Binder substitutions against a DNA methylase family protein

The target, a DNA methylase family protein: MELELNKIYNEDCLEGMKKIPDNSIDLIVTDPPLHQNEKPLDLIKQCIMKHSNKGDVVLDGFIGSGTTAIACMSINRNYIGFELDEEYYNLASERIEKHKEILNNENDNTGTTR

The starting binder: NLLGVKKWPGKNVIVNLNGLPEFIAKNPKDAIRRLRELVEKYDFSEEELKWIERILEFLEAVKEATGEEDDEN

Predicted structure:
Amino acid sequence: MELELNKIYNEDCLEGMKKIPDNSIDLIVTDPPLHQNEKPLDLIKQCIMKHSNKGDVVLDGFIGSGTTAIACMSINRNYIGFELDEEYYNLASERIEKHKEILNNENDNTGTTR
Amino acid sequence: NLLGVKKWPGKNVIVNLNGLPEFIAKNPKDAIRRLRELVEKYDFSEEELKWIERILEFLEAVKEATGEEDDEN
Repeated sequence: MELELNKIYNEDCLEGMKKIPDNSIDLIVTDPPLHQNEKPLDLIKQCIMKHSNKGDVVLDGFIGSGTTAIACMSINRNYIGFELDEEYYNLASERIEKHKEILNNENDNTGTTR
Repeated sequence: NLLGVKKWPGKNVIVNLNGLPEFIAKNPKDAIRRLRELVEKYDFSEEELKWIERILEFLEAVKEATGEEDDEN
């Protein structure tokens, strides 16, 4: 069973990595919640843009509250994320779904029909 | 692994330790070394060390998946 792009998974990253196809990851980001501060989204975007190309796949084994996923969605990168903690996983999932709705609205009329 | 062991981590690993400057390592092996150096240099809390250990485990698994220890594959 292979993982889908642009999803986060509620599982241990060490186990989830076994399901990742060879040659499918272009950049690795790790952004653990060592402090209460959320990472600045713009900073994460800049780092990912500098070290990857559009359409590249970013792996974050510690997705936390989902900032890496949000950044990827904003700059046309794909992502795969793992989060073992169910509470953080649910938080990240909610942020990701909310952000998808925002992006769809920004595409407005054409995004709705597709 | 013999068959199609390919580097799915590209060339960079971004590690952002809140409150410290982020660092960008050239590959998982470099990231592991630099993170261990940080642990020696700074007094991290027990909770922070727990997360750092998890990151190290993850990076070791990435290193194995990439086959970095082979010169060519």

Every structure and change in binding described here is computed, not measured.

Round 1. Problem: Would changing the binder's Val5 to Arg and Asn16 to Tyr tighten or loosen its grip? Solution: Neither, the prediction suggests. Arg5 gains a salt bridge to target Asp22, and Tyr16, on the first strand, reaches target Val29, Asp31, Leu43, Ile44 and Cys47. The added contacts bring no evident benefit, so the start remains the working design.

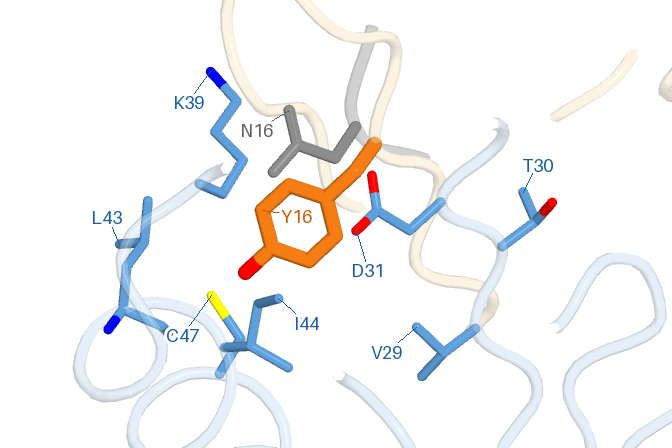
Asn16 to Tyr, with the old side chain gray, the new one orange, and target residues including Val29, Leu43 and Cys47 blue. Only one of the repeated predictions is pictured each time, with dashes for its possible hydrogen bonds; the text goes by what most predictions agree on, which may be fewer bonds.

Round 2. Problem: Is Asn18 to Phe with Lys63 to Glu a gain, a loss or neutral for binding? Solution: Neutral, as modelled. Loop residue 18 trades hydrogen bonds with target Asn37 and Lys39 for nonpolar contact with target Leu34, perhaps an even exchange. Position 63 has no lasting contact either way. Neither substitution is kept.

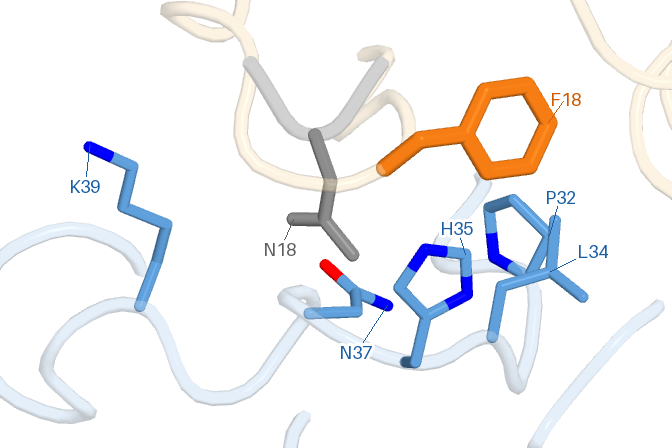
Asn18 to Phe, near target Leu34, His35, Asn37 and Lys39.

Round 3. Problem: Do Val5 to Arg, Trp8 to Leu, Gly10 to Ser and Val62 to Phe improve binding? Solution: No, they are predicted to be roughly neutral and are dropped. Leu8 gives up the tryptophan's hold on target Met17, Ile25, Ile28 and Leu59. Phe62, on the second helix, now covers that same patch and may compensate. Arg5 and Ser10 make no stable contact.

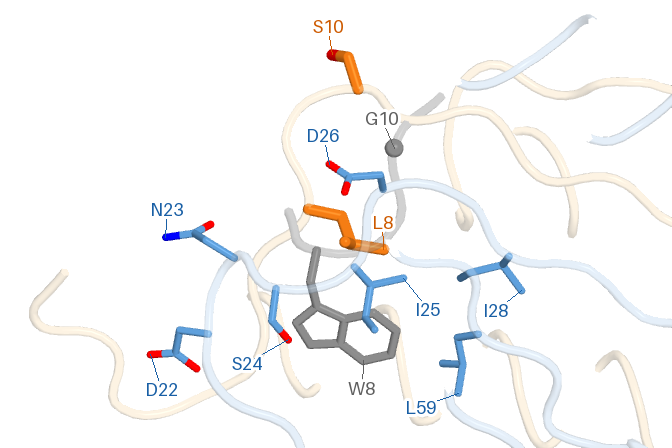
Trp8 to Leu and Gly10 to Ser, near target Ile25, Asp26 and Ile28.

Round 4. Problem: Is Trp8 to Asn with Ile24 to Asn harmful or helpful? Solution: Neither, apparently, in the prediction. Asn8 leaves the hydrophobic patch, while Asn24, on the second strand, adds a hydrogen bond to target His51. The contacts do not clearly explain why losing the tryptophan costs so little. The working design stands.

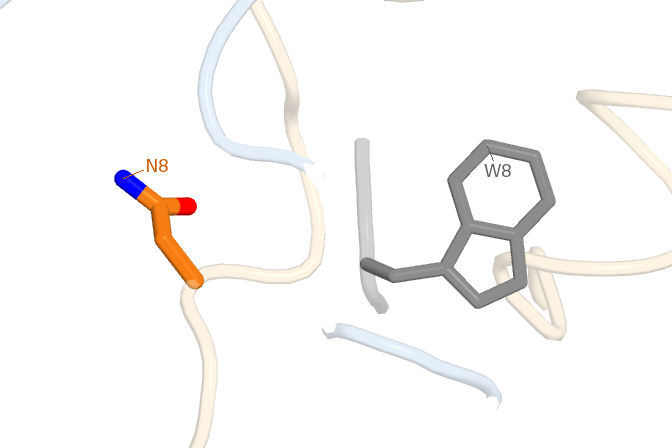
Trp8 to Asn, with the old binder laid onto the new pose and no target residue near enough to draw.

Round 5. Problem: Do Trp8 to Phe and Asn18 to Phe hurt binding? Solution: No, computed binding is essentially unchanged. Phe8 retains only target Ile25, and Phe18 again swaps polar contacts for target Leu34. New hydrogen bonds from binder Asn16 and the Leu20 backbone may offset the losses. The pair is set aside.

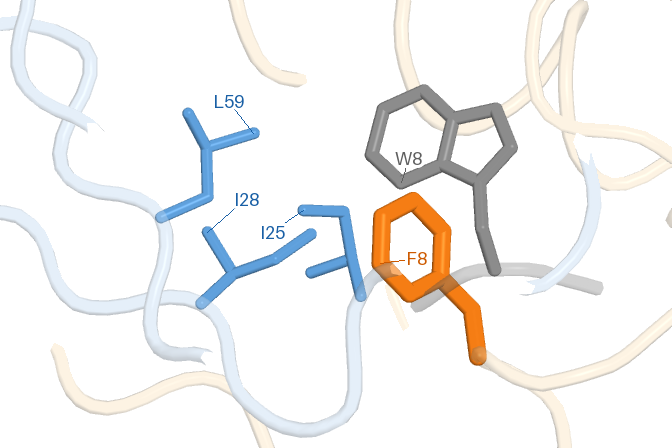
Trp8 to Phe, with the old binder laid onto the new pose, near target Ile25, Ile28 and Leu59.

Round 6. Problem: With Val5 to Ser and Glu22 to Pro, does the variant bind less or more avidly than the working design? Solution: More avidly, by prediction. Glu22 only grazes target Leu43 and Cys47, whereas Pro22 rests against both. Its nonpolar ring plausibly suits them and steadies the loop. Ser5 just brushes target Asp22, though its share cannot be separated. Both substitutions enter the working design.

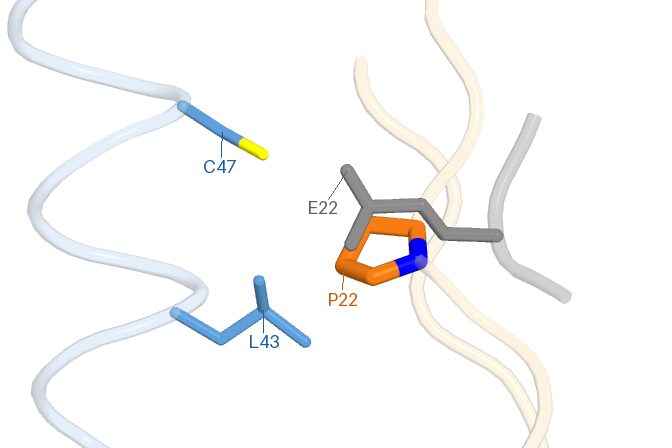
Glu22 to Pro, beside target Leu43 and Cys47.

Round 7. Problem: Would Trp8 to Phe and Ile24 to Val tighten or loosen the grip? Solution: Likely neither, as modelled. Phe8 keeps target Ile25 but loses target Met17, Ile20 and Leu59, while Val24 still meets target His51. The smaller side chains seem tolerated but are not adopted.

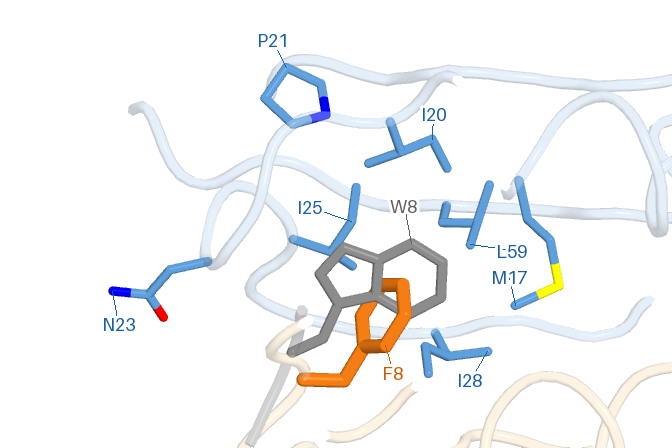
Trp8 to Phe, near target Met17, Ile20, Ile25 and Leu59.

Round 8. Problem: Does Asn1 to Tyr with Trp8 to Ile count as gain, loss or neutral? Solution: A predicted loss, so neither is kept. Tyr1 finds no partner, Ile8 only skims target Ile25, and binder Lys7 and Lys11 lose contacts. Since other replacements of Trp8 are tolerated, the cause may be a disturbed loop or Tyr1 rather than the missing ring alone.

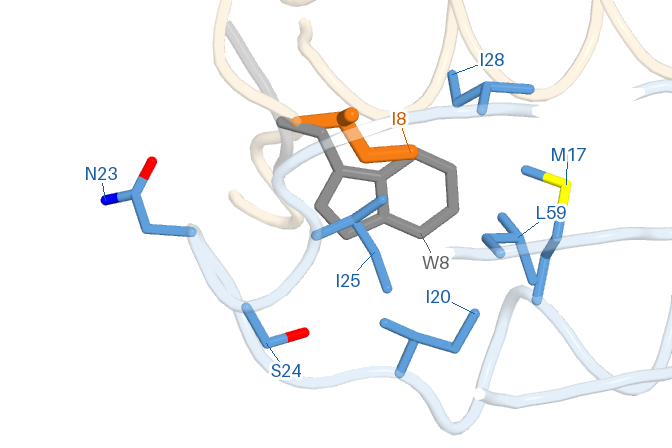
Trp8 to Ile, near target Met17, Ile20 and Ile25.

Round 9. Problem: Do Gly10 to Val and Ala65 to Val improve binding? Solution: Yes, in the prediction. Val10 lays a branched side chain on target Ile25 and Ile28, where glycine offers none, and binder Lys11 gains a backbone hydrogen bond to target Asp26. Position 65 hardly reaches target Met17 either way, making Val10 the likelier contributor. Both are carried forward.

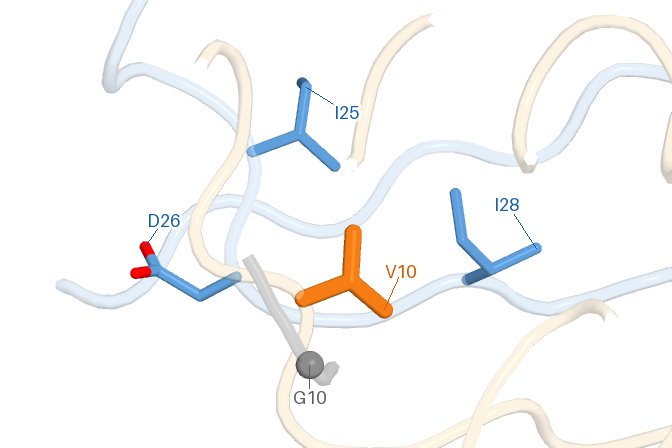
Gly10 to Val, with the old binder laid onto the new pose, near target Ile25, Asp26 and Ile28.

Round 10. Problem: Are Asn12 to Ala and Asp43 to Arg harmful or helpful? Solution: Neither, by computation. Ala12 preserves the contact with target His51 and the hydrogen bond to target Ile28, which uses only backbone atoms. Position 43 stays out of the interface. The working design is unchanged.

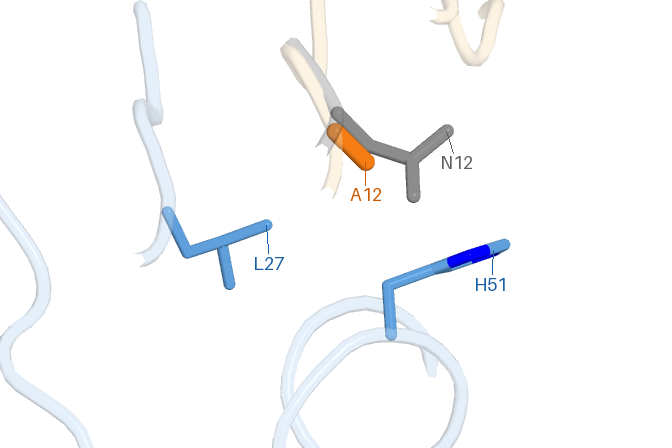
Asn12 to Ala, beside target Leu27 and His51.

Round 11. Problem: Do Ile14 to Val, Gly19 to Ser, Glu48 to Gly and Phe58 to Tyr hurt binding? Solution: Yes, predicted binding suffers, and all are dropped. The shorter Val14 no longer reaches target Ile48, and positions 19 and 48 lose faint contacts. Tyr58 keeps the ring's contacts and hydrogen-bonds to the backbone of target Gly61, but brings a hydroxyl into largely nonpolar surroundings. Glycine may also destabilize the second helix. Any of these could contribute.

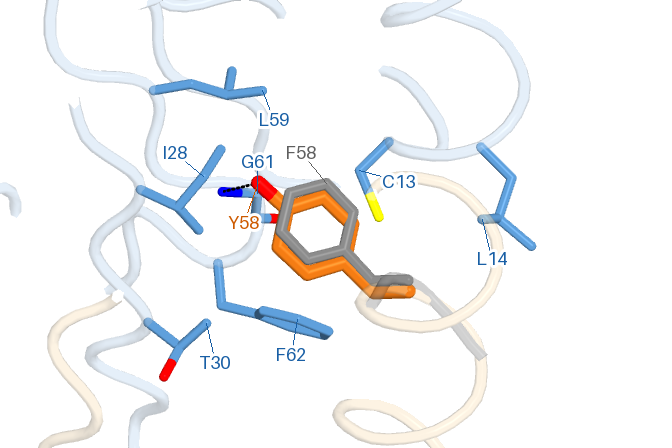
Phe58 to Tyr, among target Cys13, Ile28, Gly61 and Phe62.

Round 12. Problem: Is binding less or more avid with Asn12 to Ser, Val13 to Ile, Asn18 to Phe and Val65 to Ala? Solution: More avid, as computed. Phe18 lies against target Leu34 and His35, giving up hydrogen bonds to that loop. Ser12 and Ile13 keep their predecessors' contacts, Ala65 makes none, and binder Leu3 and Lys6 newly engage target Met17 and Lys18, respectively. Earlier variants with Phe18 are neutral, so the benefit may depend on the combination. All join the working design.

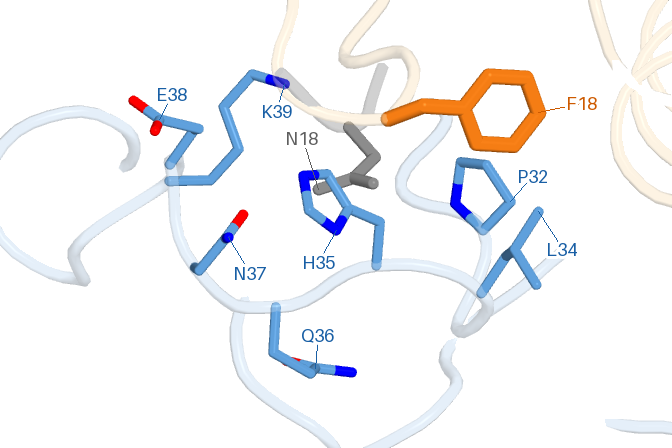
Asn18 to Phe, near target Leu34, His35 and Gln36.

Round 13. Problem: Would Phe18 to Ser and Phe58 to Ser tighten or loosen the grip? Solution: Loosen it greatly, the prediction says. Phe58 sits among target Cys13, Met17, Ile28, Thr30, Leu59, Gly61 and Phe62, and serine reaches only the last. Ser18 still touches target Leu34 and His35, so the vacated hydrophobic pocket is the likelier cause. Neither is kept.

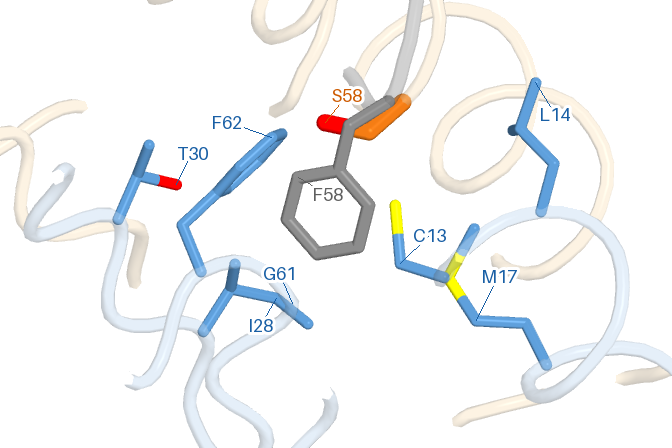
Phe58 to Ser, near target Cys13, Met17, Ile28 and Phe62.

Round 14. Problem: Is Phe18 to Tyr with Ile24 to Val a gain, a loss or neutral? Solution: Neutral for predicted binding. Tyr18 holds target Leu34 but not His35, and Val24 stays on target His51. These conservative substitutions appear to preserve enough packing, but the working design stands.

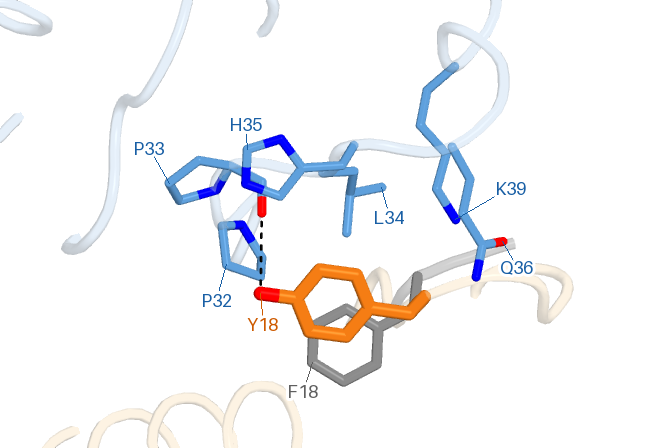
Phe18 to Tyr, near target Pro33, Leu34 and His35.

Round 15. Problem: Do Ser5 to Glu, Ser12 to Gly, Pro28 to Ala and Trp51 to Glu improve binding? Solution: No, they worsen modelled binding and are dropped. Trp51, on the second helix, spans target Pro32, Pro33, Leu34 and Phe62, whereas Glu51 scarcely reaches the first. A carboxylate probably suits this nonpolar surface poorly. Gly12 also loses target His51, while Glu5 and Ala28 have no settled contact.

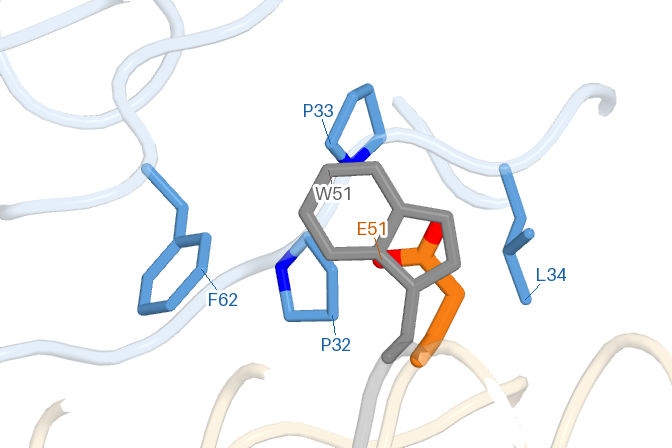
Trp51 to Glu, near target Pro32, Pro33, Leu34 and Phe62.

Round 16. Problem: Are Lys6 to Glu, Ser12 to Arg, Leu17 to Lys and Leu20 to Ala harmful or helpful? Solution: Harmful, the prediction indicates. Glu6 loses hydrogen bonds to the backbone of target Lys18, Ile20 and Asn23, and Ala20 loses one to target Lys39. Arg12 keeps the same partners. Lys17 gains contacts, including a salt bridge to target Asp31, but these seemingly cannot cover the losses. None is retained.

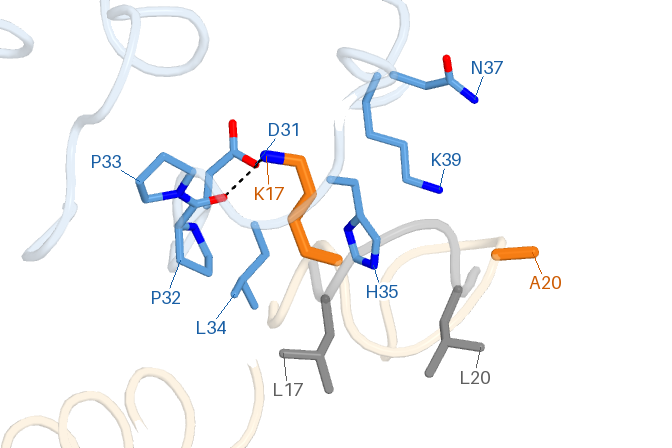
Leu17 to Lys and Leu20 to Ala, near target Asp31, Pro32, His35 and Lys39.

Round 17. Problem: Do Lys6 to Asn and Trp51 to Met hurt binding? Solution: Yes, they are expected to weaken it. Asn6 keeps its backbone bond to target Asn23 but loses the bonds to target Lys18 and Ile20. Met51, though nonpolar, misses target Pro33 and Leu34. Reach at position 6 and breadth at 51 may both matter, and the working design keeps its residues.

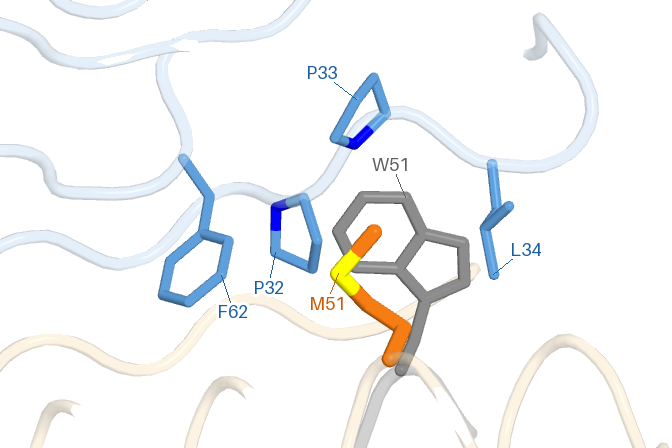
Trp51 to Met, near target Pro32, Pro33, Leu34 and Phe62.

Round 18. Problem: With Val10 to Asp, Lys11 to Ala, Leu20 to Glu and Ala61 to Ile, does the variant bind less or more avidly? Solution: Far less avidly, by prediction. Asp10 abandons target Ile25 and Ile28, probably because its charge suits them poorly. Ala11 moves onto them but forfeits the salt bridge to target Asp56. Glu20 loses the backbone bond to target Lys39, while Ile61 adds contact with target Leu14. All are discarded.

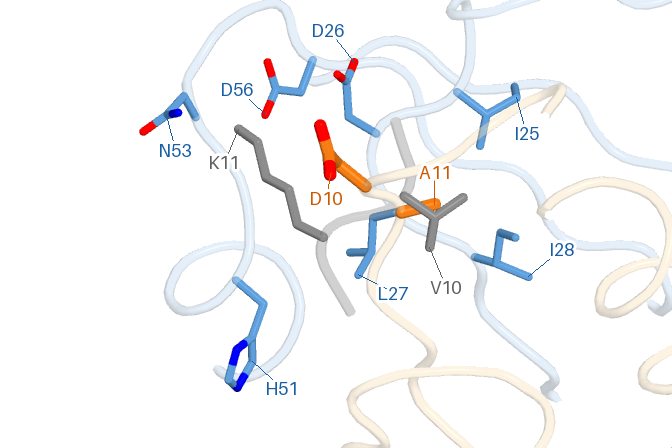
Lys11 to Ala and Val10 to Asp, near target Ile25, Asp26, Ile28 and Asp56.

Round 19. Problem: Would Leu20 to Gln and Ala61 to Arg tighten or loosen the grip? Solution: Loosen it, as modelled. Gln20 preserves the backbone bond to target Lys39. Arg61 hydrogen-bonds to the backbone of target Leu14 but brings positive charge near target Lys18, against which binder Lys6 no longer rests. Repulsion is a plausible cause. Neither is kept.

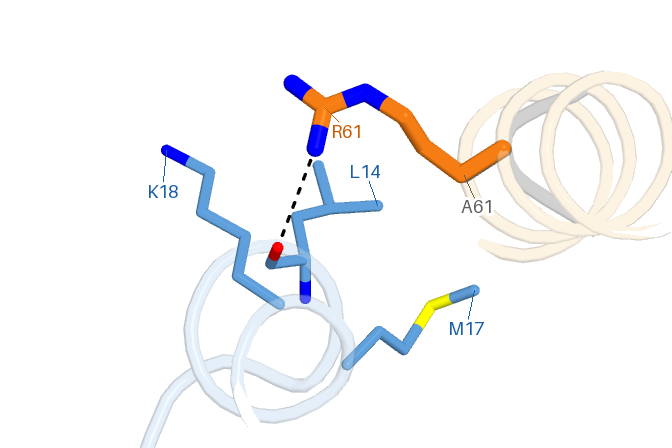
Ala61 to Arg, near target Leu14, Met17 and Lys18.

The best design comes from round 12 and is predicted to bind far better than the start. It carries Val5 to Ser, Gly10 to Val, Asn12 to Ser, Val13 to Ile, Asn18 to Phe and Glu22 to Pro.

Its sequence: NLLGSKKWPVKSIIVNLFGLPPFIAKNPKDAIRRLRELVEKYDFSEEELKWIERILEFLEAVKEATGEEDDEN

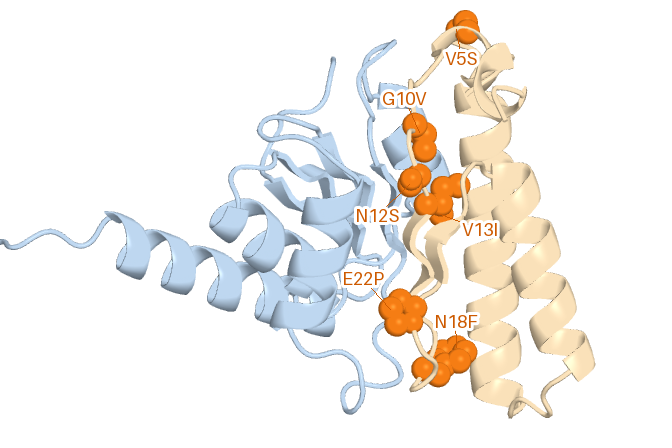
The whole final complex, with the target pale blue, the binder pale orange, and side chains that differ from the start as orange spheres.

The predictions favor a binder whose residues 10 to 16 pair with the target's backbone from Ile25 to Thr30, while a helix supplies large aromatic side chains: Phe58 for the pocket around target Met17, Ile28 and Phe62, and Trp51 for target Pro32 to Leu34. They also favor nonpolar binder residues such as Val10, Ile14 and Pro22, with long, positive Lys6 and Lys11 reaching polar partners. Binder positions 8, 12, 18 and 24 are more forgiving.

They disfavor acidic residues at binder positions 6, 10 and 51, smaller side chains at 51 and 58, and positive charge at 61. These preferences are inferred from grouped substitutions, and extra contacts alone do not ensure better predicted binding.